# Editing an antibody Fv against a DUF982 protein

The target was a DUF982 domain-containing protein from Mesorhizobium: MTDRKSFDSPVKLQVGGDKTLRTVKSVEGACEVLIDWPHARRGPFYQSAREVVEAAIAGTATPQQAREAFAALAAHAGVIVDE

The starting Fv, numbered sequentially along each chain, was: VH: EVKLHQSGAELVNPGASVKISCKAPGYTFDLFALEWVKQRPGHGLEWIGEIDPQDGATNYNEKFKDKATFTADTSSNTAYMQLSSLTSDDSAVYYCAKINENYWGQGTTVTVSS VL: DIELTQSPSSMYASLGERVTITCKASQDVGLYLNWFQQKPGKSPKTLIYHAKKLADGVPSRFSGSGSGQDYSLIISSLEFEDMGIYYCLQTYNKQPTFGGGTKLELK

This is the structural model for those sequences.
Amino acid sequence: MTDRKSFDSPVKLQVGGDKTLRTVKSVEGACEVLIDWPHARRGPFYQSAREVVEAAIAGTATPQQAREAFAALAAHAGVIVDE
Amino acid sequence: EVKLHQSGAELVNPGASVKISCKAPGYTFDLFALEWVKQRPGHGLEWIGEIDPQDGATNYNEKFKDKATFTADTSSNTAYMQLSSLTSDDSAVYYCAKINENYWGQGTTVTVSS
Amino acid sequence: DIELTQSPSSMYASLGERVTITCKASQDVGLYLNWFQQKPGKSPKTLIYHAKKLADGVPSRFSGSGSGQDYSLIISSLEFEDMGIYYCLQTYNKQPTFGGGTKLELK
């Protein structure tokens, strides 16, 4: 089986108190960020990202679909870092 | 090492309010929420709620929504919790934390006198 | 609210013993479960996050297992410094809740 859960390009986030970049390369990596997402910021963009990421884990959506939903959330939240 | 510094212990009268500060020297607020936790002797840990310091969005445990008020000042990297209408049940140690980063304050003891 | 029931509420164990502490959730919480240690007079310390991931600086004798509603914290070989109270926390919904705690004492 090929690695079907990798993103075509990473999503880079600025996270943590030390301003460390977090590079999200896969559906599983996105899932881990979503688990830690602040509850107060779990609006419609979060809900969409969670749904598509879970679908990608289950194989009913592509990793690239999950990447785009996750990146949209990160951009909406203002934490995405341009490359 | 302690990465979050809380204000000192408080001895207060019933019915008063108290404001606890939580400062992160060399730390900037980010994606992960700052959380507040209560520990009363014999009662374990209770989650009070959280604040996103960047935009001030809050999420309170329903039990504490009329007791606690969170604010944050991003220019000083300081968060605050105000406890109002204090009773003896509010006597506890209160922690601020960024739980996912394993940052915990040293705790602030609040004692409500009889 | 999602209730977390920890078992046992307290226990005695010997040095070198394998210790298992359980946390049962009232519903499926997936990977949204953390474990904490609190020694007397100290702040809590995160041991395990995302149900199974060891936090930085935590000895490898600690591990997390489980899924769905049934989770365990395991200490493979108990050391004197492991005495204290252990808590689980779920963060699945908007009302995170702690378990009631498990006090671990040297036998």

All structures and changes in binding described here were predicted by computer, not measured in the laboratory.

## Round 1: VL threonine 91 to serine

In CDR-L3, VL Thr91 hydrogen-bonded through its backbone to target His39. Serine left the prediction essentially unchanged, and the starting design remained the baseline. The backbone kept its bond and added one to target Arg42, suggesting that threonine's methyl group mattered little.

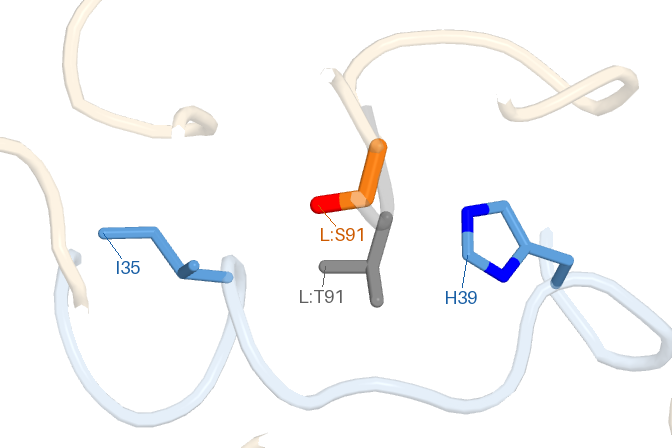
VL threonine 91 (gray) to serine (orange), with target Ile35 and His39 (blue). Only one of the repeated predictions is pictured each time, with dashes for its possible hydrogen bonds; the text goes by what most predictions agree on, which may be fewer bonds.

## Round 2: VH leucine 31 to serine

VH Leu31, in CDR-H1, rested against target Trp37 and Pro38. The variant came out level with the baseline and was not kept. Serine only grazed target Gly16, but neighboring VH Phe32 picked up Pro38, perhaps offsetting the loss.

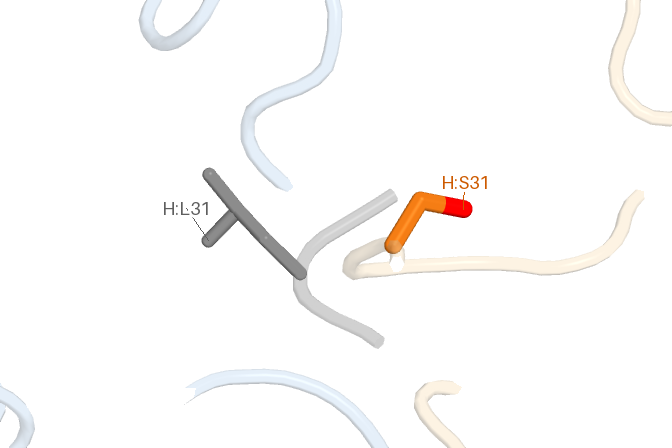
VH leucine 31 to serine, with the old binder overlaid on the new pose.

## Round 3: VH alanine 57 to leucine

VH Ala57 of CDR-H2 scarcely reached target Ala40. With leucine, the design came out ahead in the prediction and became the baseline. The longer side chain lay against target Ala40 and Arg41, probably burying nonpolar surface that alanine had left exposed.

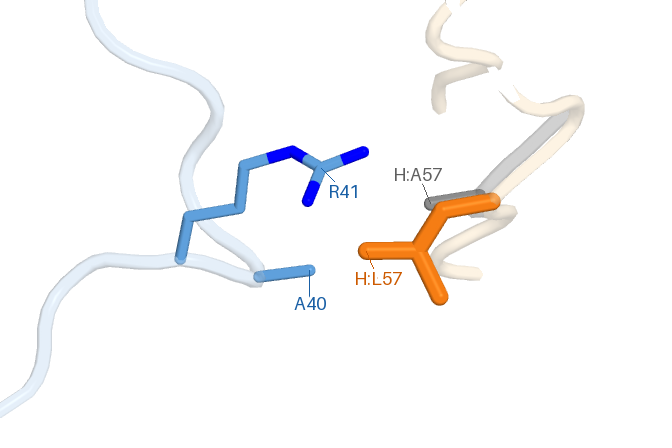
VH alanine 57 to leucine, overlaid on the new pose beside target Ala40 and Arg41.

## Round 4: VH aspartate 52 to tryptophan

In CDR-H2, VH Asp52 formed a salt bridge with target Arg41. The tryptophan variant was expected to be a far weaker binder and was discarded. Its placement was too uncertain to assign contacts, but losing the charge pair and adding a bulky ring could both have hurt.

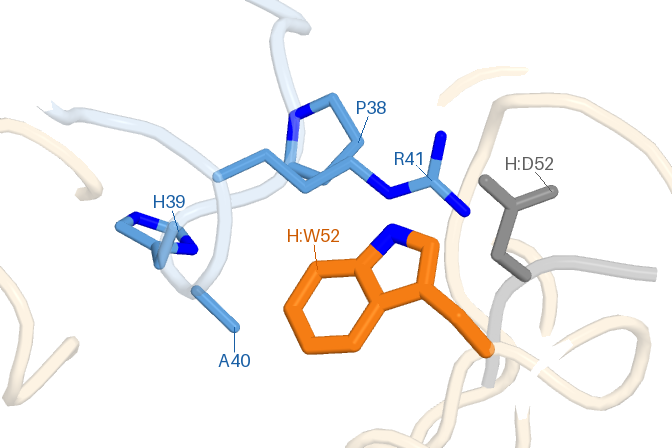
VH aspartate 52 to tryptophan, near target Pro38, His39, Ala40 and Arg41.

## Round 5: VH leucine 57 to aspartate

VH Leu57 covered target Ala40 and Arg41. Aspartate came out behind in the prediction, so leucine stayed. No reliable binding geometry emerged. Together with round 3, this suggested that nonpolar bulk suited the position better than a negative charge, despite the nearby arginine.

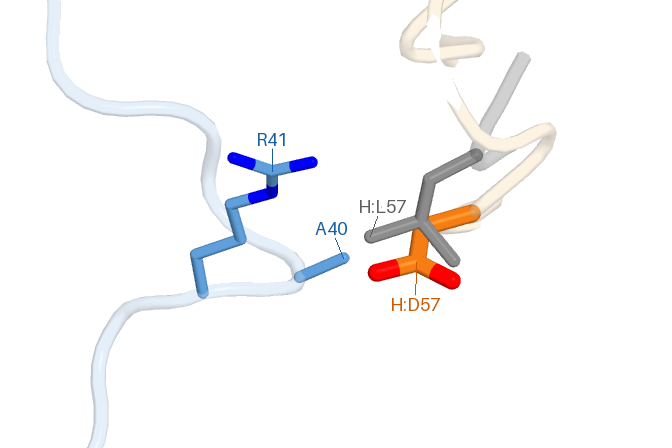
VH leucine 57 to aspartate, near target Ala40 and Arg41.

## Round 6: VH glutamate 50 to tryptophan

VH Glu50 of CDR-H2 touched target Pro38 and hydrogen-bonded to the His39 side chain and the backbone of His39 and Ala40. The edit put the design far behind in the prediction and was dropped. The complex could not be modelled with confidence, plausibly because tryptophan was too large and could not accept those hydrogen bonds.

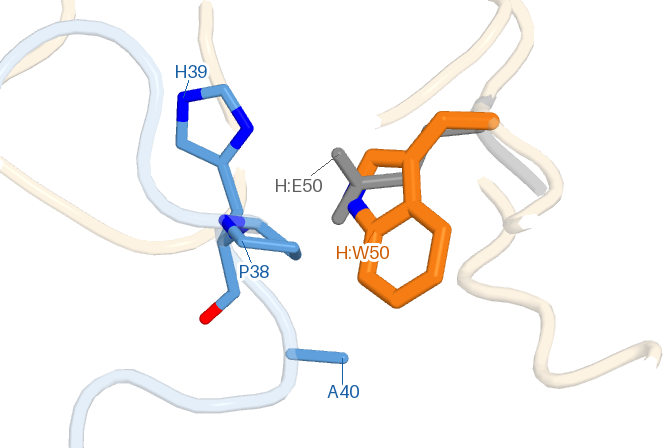
VH glutamate 50 to tryptophan, overlaid on the earlier pose with target Pro38, His39 and Ala40.

## Round 7: VH asparagine 100 to isoleucine

From CDR-H3, VH Asn100 hydrogen-bonded to target Asp36 and the backbone of Ile35. A weaker binder was expected with isoleucine, and the baseline stood. Isoleucine still touched Asp36 but made neither bond, probably leaving polar target groups covered without a partner.

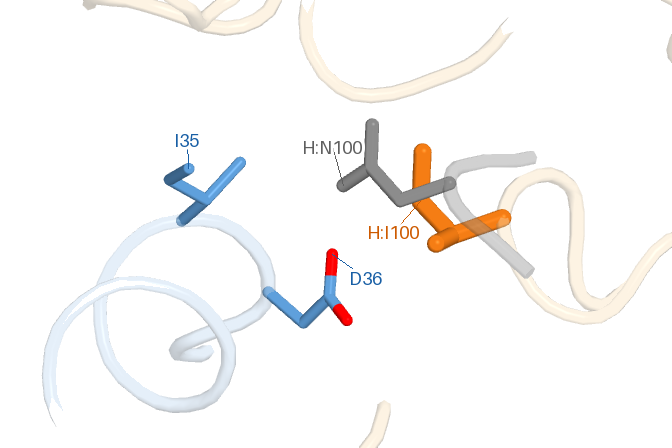
VH asparagine 100 to isoleucine, beside target Ile35 and Asp36.

## Round 8: VH aspartate 55 to glutamate

VH Asp55, in CDR-H2, made a salt bridge with target Arg41. Glutamate came out far ahead in the prediction and entered the baseline. Yet it lost the bridge and only brushed Arg41, so its own contacts did not explain the gain. The benefit may have been indirect: VH Leu31 now touched Arg41 and formed a backbone-to-backbone hydrogen bond with target Val15, although VH Glu50 and Leu57 lost contacts with target Ala40.

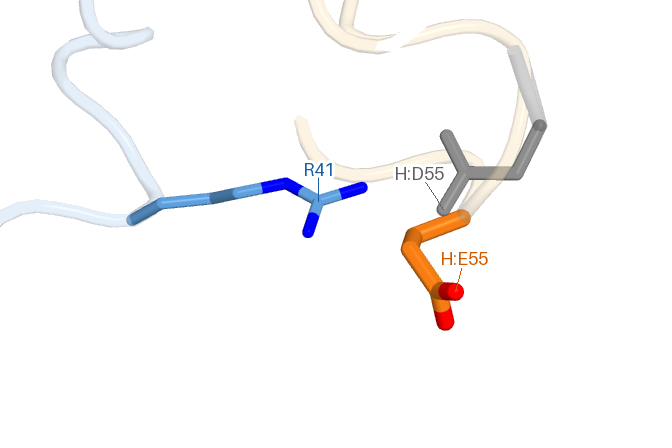
VH aspartate 55 to glutamate, with target Arg41.

## Round 9: VL leucine 31 to asparagine

VL Leu31 of CDR-L1 leaned on target Ile35. The asparagine variant was expected to be a weaker binder and was set aside. Asparagine held no consistent target contact, as might be expected of a polar amide offered a hydrocarbon partner.

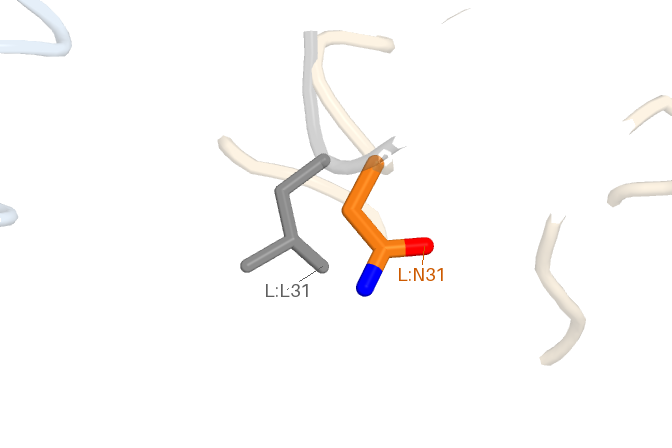
VL leucine 31 to asparagine, with the old binder overlaid on the new pose.

## Round 10: VH leucine 31 to phenylalanine

By now VH Leu31 contacted target Val15, Trp37, Pro38 and Arg41, with a backbone hydrogen bond to Val15. Phenylalanine was expected to give a stronger binder and was carried forward. It preserved all these contacts and also reached target Ala77 and Val79. The larger ring apparently filled this mostly hydrophobic pocket more completely.

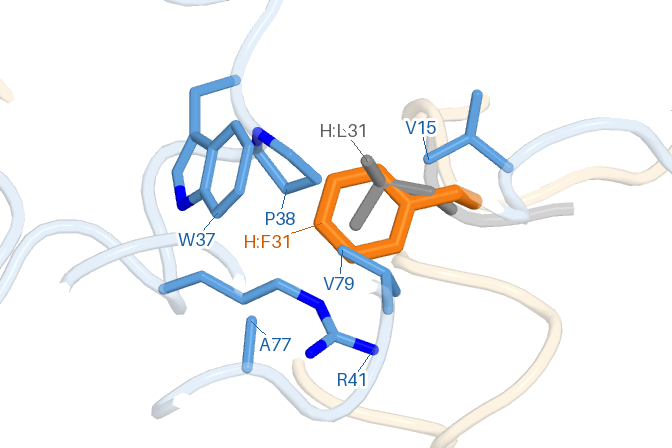
VH leucine 31 to phenylalanine, among target Val15, Trp37, Pro38, Arg41, Ala77 and Val79.

## Round 11: VL tyrosine 32 to aspartate

In CDR-L1, VL Tyr32 lay against target Ile35 and Arg50 and hydrogen-bonded to Tyr46. The variant came out behind in the prediction, and tyrosine was retained. Aspartate formed a salt bridge with Arg50, but this apparently could not replace the ring's packing and the hydroxyl's bond.

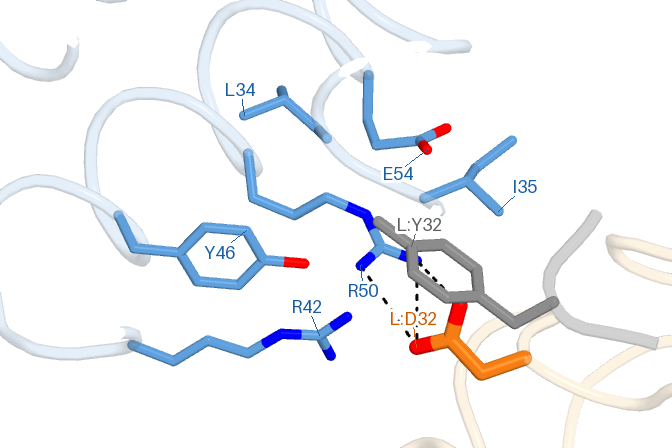
VL tyrosine 32 to aspartate, with target residues including Ile35, Tyr46 and Arg50.

## Round 12: VL proline 96 to leucine

VL Pro96 of CDR-L3 sat against target His39. Leucine made no clear difference to the prediction, leaving the baseline in place. It touched the same histidine, so either nonpolar side chain seemed adequate.

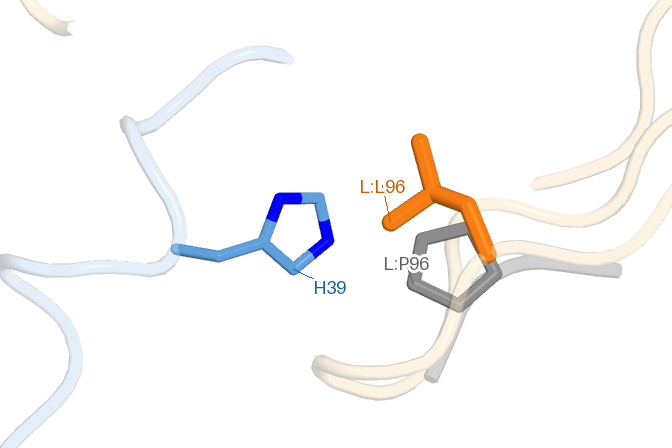
VL proline 96 to leucine, beside target His39.

## Round 13: VL leucine 31 to phenylalanine

VL Leu31 still had target Ile35 as its partner. The variant was expected to bind about as well as the baseline and was not adopted. Phenylalanine likewise met only Ile35. Taken with round 9, this suggested that hydrophobic character mattered here, while extra size added nothing.

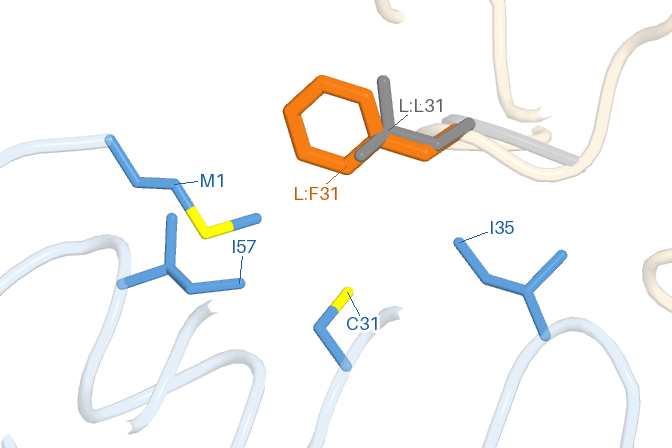
VL leucine 31 to phenylalanine, with target Met1, Cys31, Ile35 and Ile57.

## Round 14: VH phenylalanine 29 to histidine

VH Phe29, in CDR-H1, made only glancing contact with target Gly17. Histidine came out far behind in the prediction and was rejected. It just skimmed target Val15, so direct contacts did not account for the drop. Phenylalanine at this position usually points into the antibody core and may have supported the loop carrying VH Phe31.

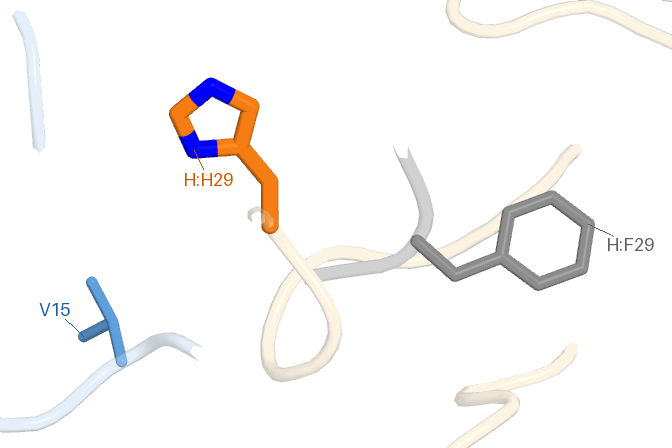
VH phenylalanine 29 to histidine, overlaid on the new pose near target Val15.

## Round 15: VH phenylalanine 31 to serine

VH Phe31 occupied the pocket of target Val15, Trp37, Pro38, Arg41, Ala77 and Val79. With serine, a far weaker binder was expected, and phenylalanine stayed. Serine lost the pocket and the backbone bond to Val15, merely brushing target Gly16. It had probably been harmless in round 2 because the leucine it replaced was then only loosely engaged.

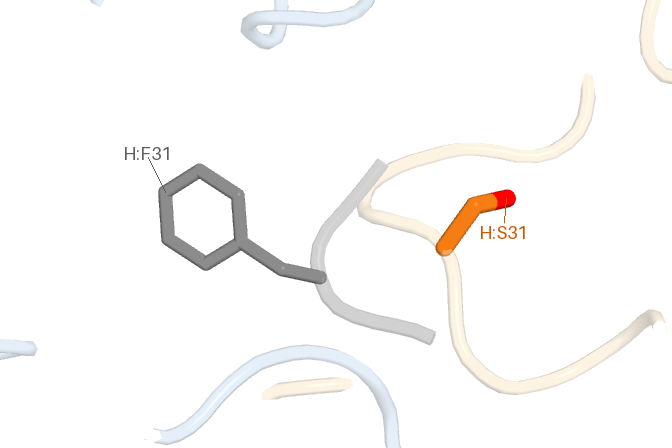
VH phenylalanine 31 to serine, with the old binder overlaid on the new pose.

## The final design and what the target wants

The best design came from round 10 and carried three VH edits: alanine 57 to leucine, aspartate 55 to glutamate and leucine 31 to phenylalanine. It came out far ahead of the start in the prediction, with a confidently modelled interface.

Its sequence was: VH: EVKLHQSGAELVNPGASVKISCKAPGYTFDFFALEWVKQRPGHGLEWIGEIDPQEGLTNYNEKFKDKATFTADTSSNTAYMQLSSLTSDDSAVYYCAKINENYWGQGTTVTVSS VL: DIELTQSPSSMYASLGERVTITCKASQDVGLYLNWFQQKPGKSPKTLIYHAKKLADGVPSRFSGSGSGQDYSLIISSLEFEDMGIYYCLQTYNKQPTFGGGTKLELK

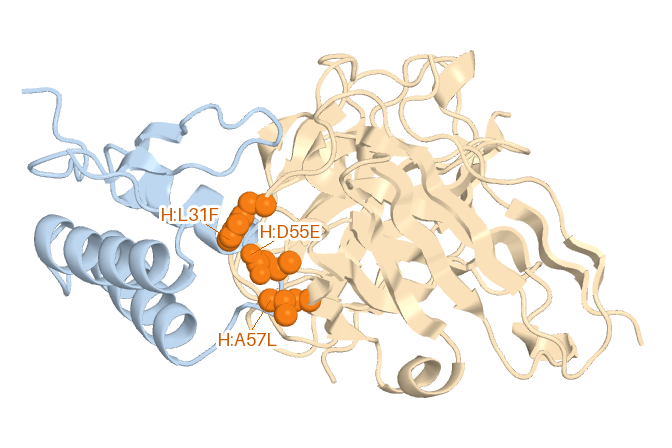
The final complex, with the target pale blue, the binder pale orange and the changed side chains as orange spheres.

The predictions favored nonpolar side chains at three sites: an aromatic ring at VH 31 for the target pocket around Val15 and Trp37, leucine at VH 57 near target Ala40 and Arg41, and leucine or phenylalanine at VL 31 against target Ile35.

Elsewhere they favored keeping polar partners: VH Glu50 for target His39, VH Asp52 for target Arg41, VH Asn100 for target Asp36, and VL Tyr32 for target Tyr46, with its ring against Ile35 and Arg50. VH Glu55 and Phe29 were preferred despite little direct contact, while VL 91 and 96 tolerated the modest changes tried.

The edits to avoid, by these predictions, were those that replaced polar partners with hydrophobic bulk, put small polar residues on well-engaged hydrophobic patches, or traded packing for a charge simply because a target arginine lay nearby.